# Interface mutations in a minibinder against a HypC/HybG/HupF chaperone

The target was a bacterial hydrogenase formation chaperone of the HypC/HybG/HupF family.

Target sequence: MCLSIPSKITKIDEKNNIATVDTMGVERQASLDLIDQEVNVGDYVLIHIGFAMNKIDEKDALSSLEVYKEIIEKMEEEDRRQAILEDDACPNRG

Starting binder sequence: SKERVIEIIPILIMMMRNNIGIHESISRKVPGDERLLRESREEFERNMRFLTRKLRFYIRKLLQ

This is the structural model for those sequences.
């Protein structure tokens, strides 16, 4: 499930204009081609179809992540924890 | 608890607002890229369906 979950930038490849981000403990990459704000390591961004689209302040990012974690925990508590344990890159597995 | 539900609802609304803003902005940034715009629309619709269902769930829980 790949909602627009806030992701923290951990590395920037300026040559290829790509950010490495951490999304709830899962590392993935996002293109910086469509964001018109300057970004730095440690910033939180919203990712859409593999593109970082805009920065979100840390307070809003952490609040959103807490809600996603709570929702995910309730969905999978009894049956399966596979969405969390698979930790696959989130290529919108459907 | 109703206190947590009251806290979650505005956060869900913020997430929906962010999703709408992203969808509107990508149309301006990649005009004419029909494949990318279609992919964006599909993800936007999936996200909105999910967030709308969760918002309904928490509103219903608040009104119990």
């Amino acid at each position: 499930m790949c909602l627009s979950i806030p992701s923290k930038i951990t590395k920037i490849d300026e040559k290829n204009n790509i950010a490495t981000v951490d999304t709830m403990g899962v590392e993935r990459q996002a293109s910086l081609d469509l964001i018109d704000q300057e970004v730095n390591v440690g910033d939180y961004v919203l990712i859409h179809i593999g593109f970082a689209m805009n920065k979100i302040d840390e307070k809003d990012a952490l609040s959103s992540l807490e809600v996603y974690k709570e929702i995910i925990e309730k969905m999978e508590e009894e049956d399966r924890r596979q969405a969390i344990l698979e930790d696959d890159a989130c290529p919108n597995r459907g | 608890s109703k206190e947590r539900v009251i806290e979650i609802i505005p956060i869900l609304i913020m997430m929906m607002r962010n999703n709408i803003g992203i969808h509107e902005s990508i149309s301006r940034k990649v005009p004419g890229d029909e494949r990318l715009l279609r992919e964006s629309r599909e993800e936007f619709e999936r996200n909105m369906r999910f967030l709308t269902r969760k918002l309904r769930f928490y509103i219903r829980k608040l009104l119990q």

All structures and outcomes described here were computational predictions, and none was tested by experiment.

## The first helix and the start of the second

The first design carried methionine in place of Ile22, in the binder's first helix, and was predicted to leave the stability of the complex about unchanged. Isoleucine lay against the target's Leu46, His48 and Met53, and methionine kept these contacts while extending to Ser4. The longer reach brought no net benefit, so the starting design remained the current lead.

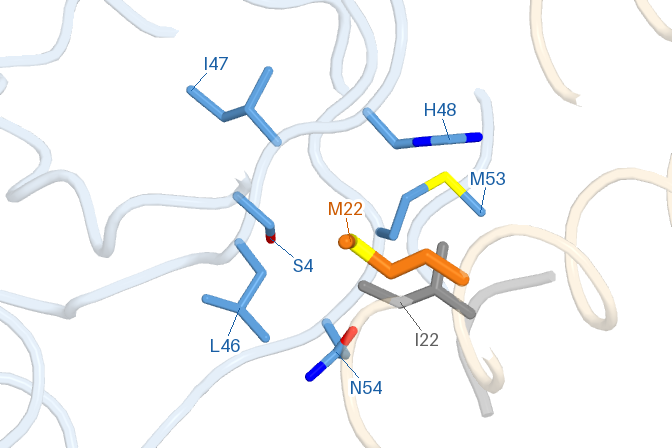
Methionine (orange) in place of the binder's Ile22 (gray), with target residues including Ser4, Leu46, His48 and Met53 in blue. These views use one predicted model apiece and draw its polar contacts as dashes; the description keeps to bonds found in a majority of the models.

Histidine in place of Met14, earlier in the same helix, was predicted to destabilize the complex. Methionine had rested against the target's Asp60, which histidine only grazed. The rigid ring probably followed this surface less closely than a flexible chain.

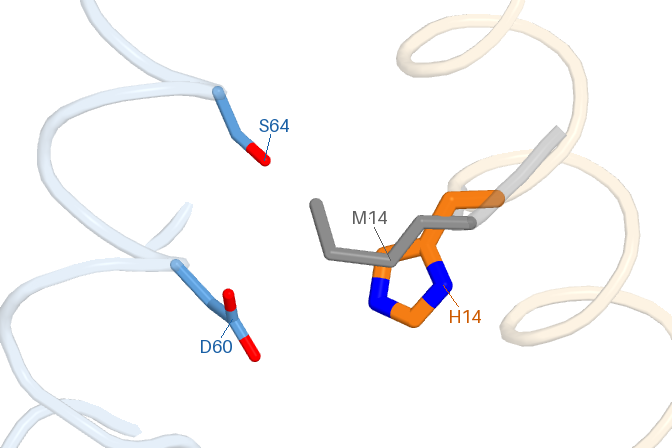
Histidine in place of Met14, with the target's Asp60 and Ser64.

With threonine in place of Lys29, at the end of the first helix, the predicted destabilization was large. Lysine had lain along the target's Leu34 and donated a hydrogen bond to its backbone. Threonine may have been too short to do the same, although this design could not be placed reliably on the target.

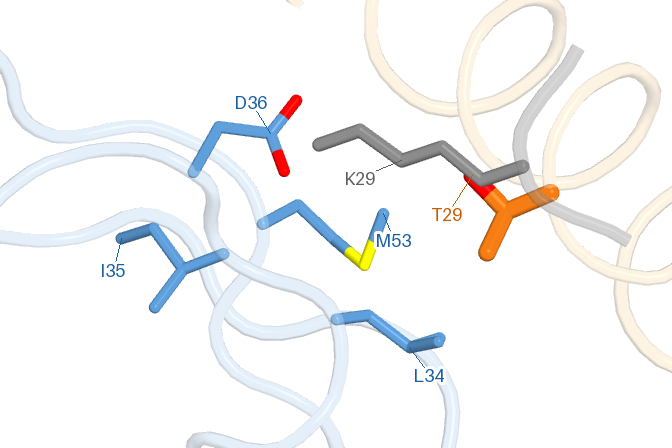
Threonine in place of Lys29, with the target's Leu34, Ile35, Asp36 and Met53.

Tyrosine in place of Leu36, early in the second helix, was predicted to destabilize the complex severely. Leucine had made hydrophobic contact with the target's Ile49 and Phe51. No dependable binding arrangement emerged for the mutant, so a poor fit of the larger, more polar ring remained a conjecture.

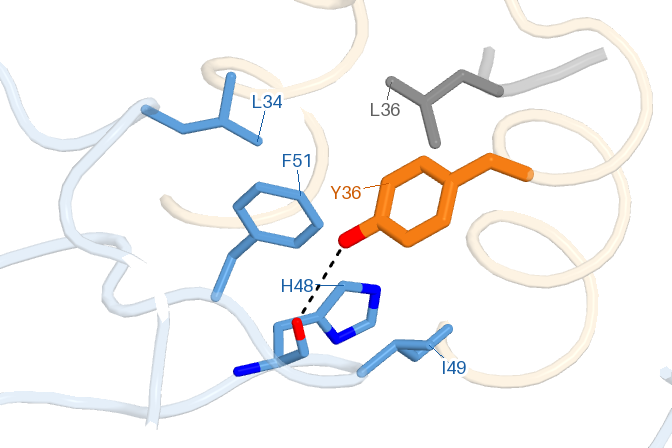
Tyrosine in place of Leu36, near the target's Ile49 and Phe51.

The next design, with arginine in place of Lys29, was predicted to form a far less stable complex. Arginine preserved both interactions with the target's Leu34, adding a hydrogen bond to the backbone of Met53 and a salt bridge to Asp36. These apparently favorable contacts did not explain the result.

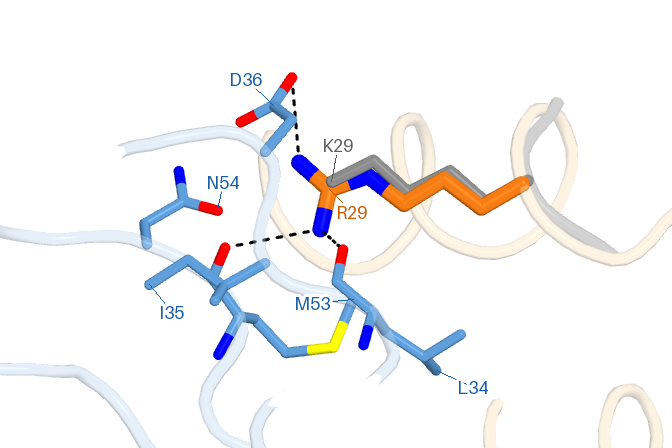
Arginine in place of Lys29, with the target's Leu34, Asp36 and Met53.

Valine in place of Ile22 was predicted to stabilize the complex, and this design became the current lead. Although one carbon smaller, valine still met the target's Leu46, His48 and Met53. Elsewhere, binder Ile26 reached target His48, and binder Asn47 and Leu51 made new interactions with target Leu3, while binder Met15 lost target Val67 and Tyr68. Since the longer methionine had offered no advantage, a compact side chain may have let the helices settle more favorably.

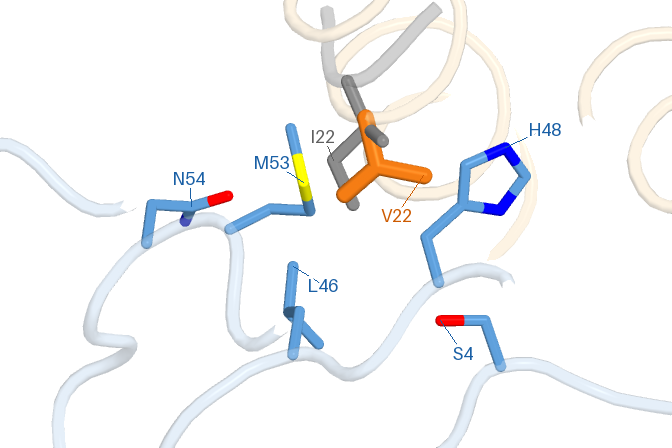
Valine in place of Ile22, with the target's Leu46, His48 and Met53.

## Charged and hydrophobic positions along both helices

Asparagine in place of Arg46, midway along the second helix, was predicted to destabilize the complex relative to the Val22 design. Arginine had no persistent partner on the target, and asparagine merely brushed the target's Pro91. The contacts offered no explanation, though asparagine's low helix propensity could have contributed.

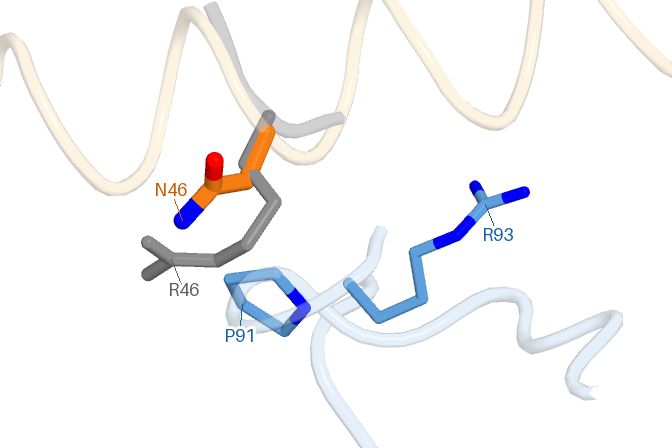
Asparagine in place of Arg46, with the target's Pro91 and Arg93.

Placing aspartate in place of Lys29 led to a sharp fall in predicted stability. In the current lead, lysine formed a salt bridge with the target's Asp36 besides its interactions with Leu34. The mutant's position on the target was too uncertain to interpret, but a short acidic side chain could not donate the same hydrogen bond and might repel Asp36. Together with threonine and arginine, this suggested that the site depended on lysine's shape as well as its charge.

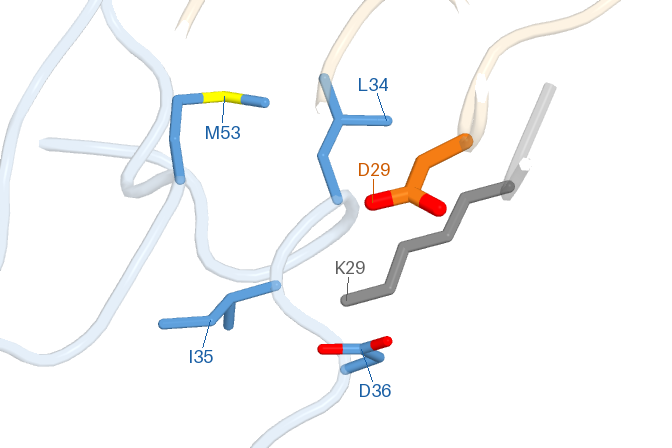
Aspartate in place of Lys29, near the target's Leu34 and Asp36.

Alanine in place of Lys54, late in the second helix, was predicted to stabilize the complex and was carried forward with Val22. Lysine had touched the target's Ile71 and Met75, whereas alanine kept only Ile71. Binder Leu12, Met15 and Phe50 gained contacts with target Ile71, Val67 and Tyr68, respectively, and binder Lys61 no longer sat near the like charge of target Lys74. Removing a long, charged side chain plausibly eased the approach to this hydrophobic face of the target helix.

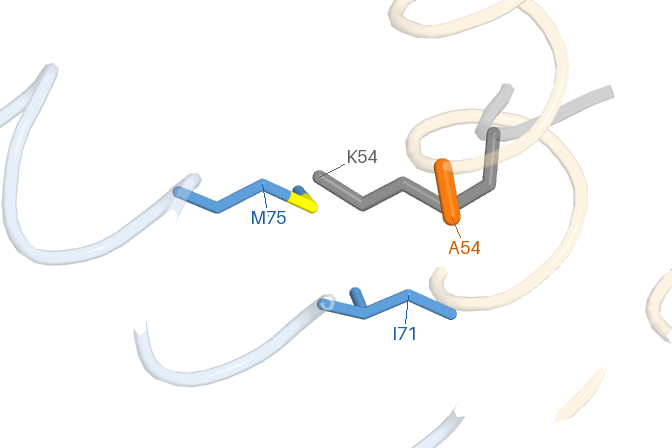
Alanine in place of Lys54, with the target's Ile71 and Met75.

A design with alanine in place of Ile11, in the first helix, was predicted to destabilize the complex greatly. Isoleucine had spanned the target's Ser63 and Val67, but alanine reached only Val67. The binder's neighboring Leu12, Met14 and Met15 also lost contacts, and gains by its Ile8 and Phe57 did not compensate. Side-chain bulk at position 11 appeared to support this whole stretch of helix.

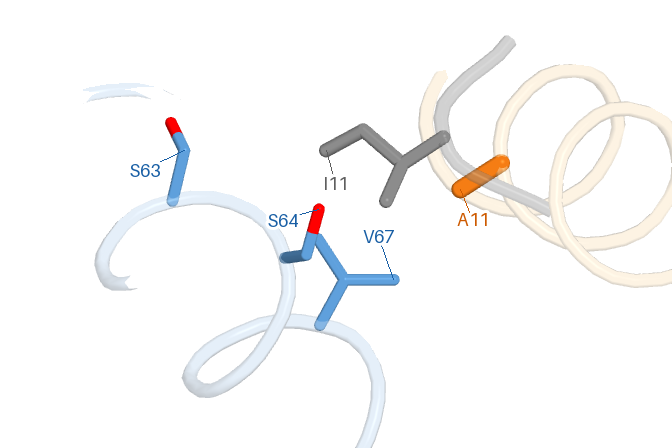
Alanine in place of Ile11, with the target's Ser63, Ser64 and Val67.

Lysine in place of Arg53, in the second helix, made little difference to predicted stability and was not retained. Both side chains leaned on the target's Met75, consistent with either long, basic residue serving here.

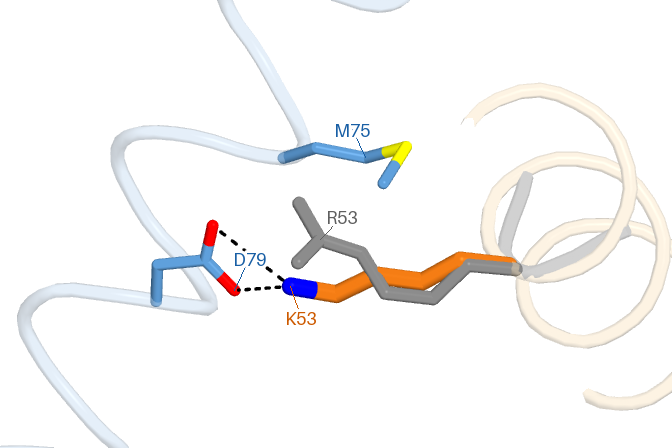
Lysine in place of Arg53, with the target's Met75 and Asp79.

## The patch around target Ile49 and the face of the target helix

Aspartate in place of Ile26, late in the first helix, was predicted to destabilize the complex strongly. Isoleucine had sat among the target's Leu34, His48, Ile49 and Met53, and aspartate retained only His48 and Met53. The binder's Val30, Leu36 and Glu39 lost contacts with the same region. The likely cost was a charge introduced into a largely hydrophobic patch, compounded by looser packing around it.

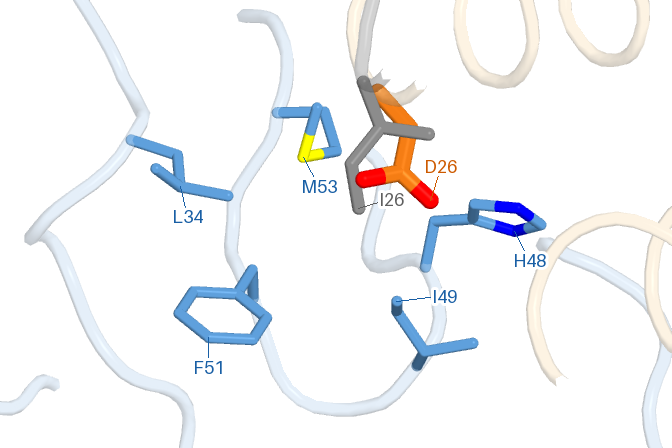
Aspartate in place of Ile26, with the target's Leu34, His48, Ile49 and Met53.

Isoleucine in place of Phe50, in the second helix, was predicted to be roughly neutral, and the current lead stood. The aromatic ring had touched the target's Leu3, Tyr68, Ile71 and Ile72, while isoleucine met Met1 and Leu3. The contact with Met1, and a new one between binder Phe57 and target Met75, may have offset the losses.

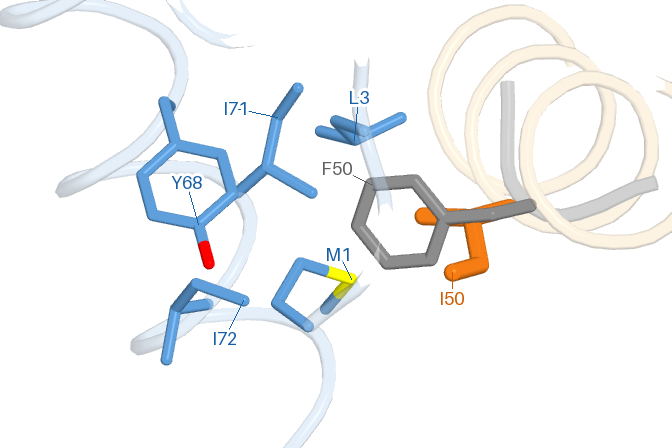
Isoleucine in place of Phe50, with the target's Met1, Leu3, Tyr68, Ile71 and Ile72.

With leucine in place of Ile26, the complex was predicted to become more stable, and the mutation joined Val22 and Ala54 in the current lead. Leucine contacted the same target residues as isoleucine: Leu34, His48, Ile49 and Met53. The contacts alone therefore did not account for the gain, although leucine's different branching or greater helix propensity might have.

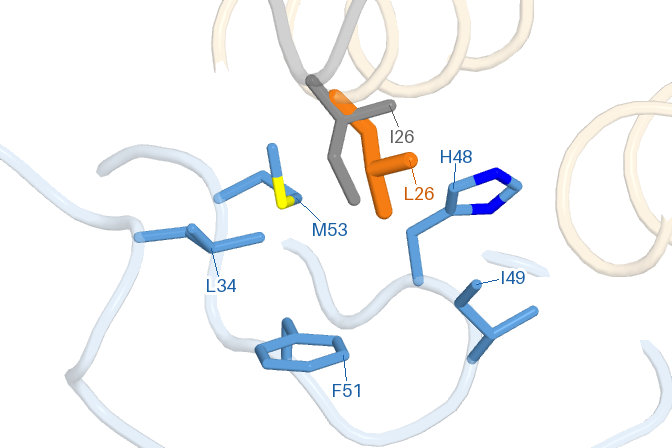
Leucine in place of Ile26, with the target's Leu34, His48, Ile49 and Met53.

Threonine in place of Ile11 was predicted neither to stabilize nor to destabilize the complex appreciably, so isoleucine was kept. Threonine maintained contact with both Ser63 and Val67 of the target. Unlike alanine, it shares isoleucine's branching at the beta carbon, which suggested that shape and size mattered more here than strict hydrophobicity.

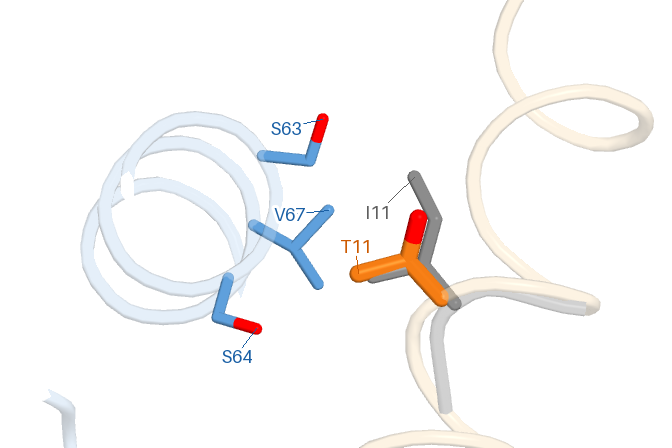
Threonine in place of Ile11, with the target's Ser63, Ser64 and Val67.

Lysine in place of Leu26 brought a large predicted destabilization. It exchanged the target's Ile49 for Phe51 and formed a hydrogen bond to the backbone of His48, while binder Leu36 lost its own contact with Phe51. As with aspartate, burying a charge was probably costly, and the hydrogen bond did not appear to repay that cost.

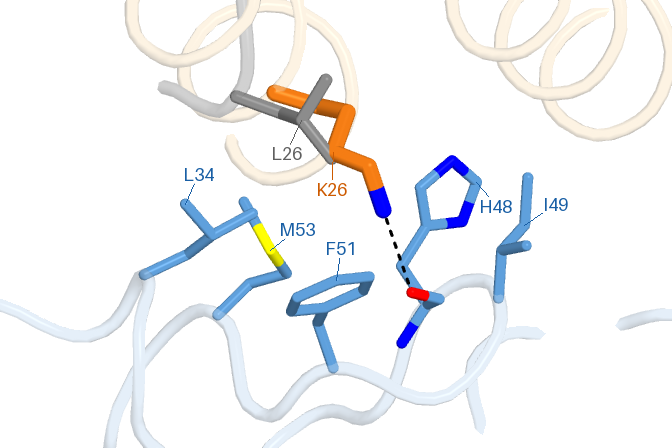
Lysine in place of Leu26, with the target's Leu34, His48, Ile49, Phe51 and Met53.

Alanine in place of Arg4, near the binder's amino terminus, left predicted stability essentially as it was and was not adopted. Arginine had formed salt bridges with the target's Glu66 and Glu70, whereas alanine had no lasting contact. Such bridges often contribute little when exposed to water, and a new hydrogen bond from binder Tyr58 to target Glu70 may also have compensated.

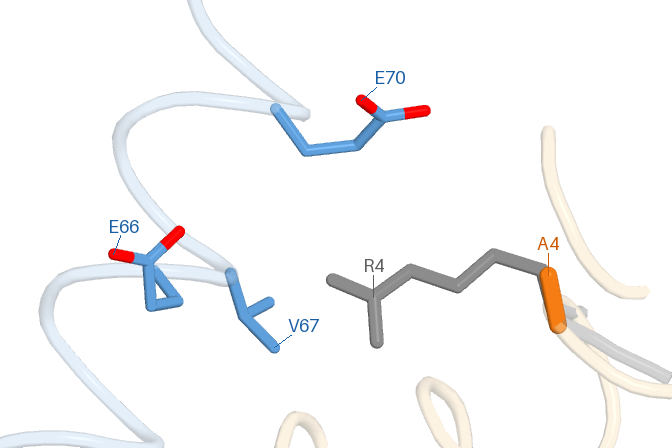
Alanine in place of Arg4, with the target's Glu66, Val67 and Glu70.

## The interface as a whole

The best design of the series combined valine in place of Ile22, leucine in place of Ile26 and alanine in place of Lys54. Its interface was modelled with confidence, and its complex was predicted to be far more stable than that of the starting design.

Final binder sequence: SKERVIEIIPILIMMMRNNIGVHESLSRKVPGDERLLRESREEFERNMRFLTRALRFYIRKLLQ

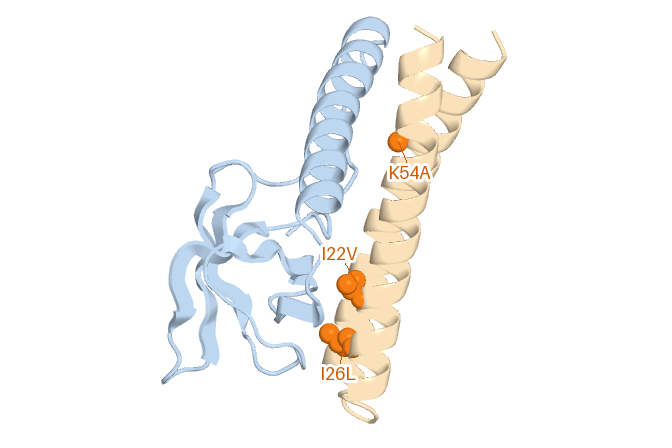
The final complex, with the target in pale blue, the binder in pale orange and the side chains that differ from the start as orange spheres.

The predictions favored a binder that covered two largely hydrophobic surfaces of the target. On the first, formed by Leu34, Leu46, His48, Ile49, Phe51 and Met53, they preferred a compact valine at binder position 22, leucine at 26, and leucine over tyrosine at 36. Beside this patch they favored lysine at 29, which reached the target's Leu34 backbone and Asp36 and which even arginine could not replace.

On the second surface, the target helix running from Asp60 past Val67 and Ile71 to Met75, the predictions favored a beta-branched residue at binder position 11, methionine over histidine at 14, and a small alanine at 54. Binder positions 4, 50 and 53 each tolerated the one alternative tried.

The changes to avoid, according to these predictions, were a charge of either sign at 26, replacement of Lys29, truncation to alanine at 11 and tyrosine at 36, followed at smaller cost by histidine at 14 and asparagine at 46. Overall, predicted stability improved with nonpolar side chains of suitable size and shape, while extra hydrogen bonds or salt bridges were no assurance of a gain.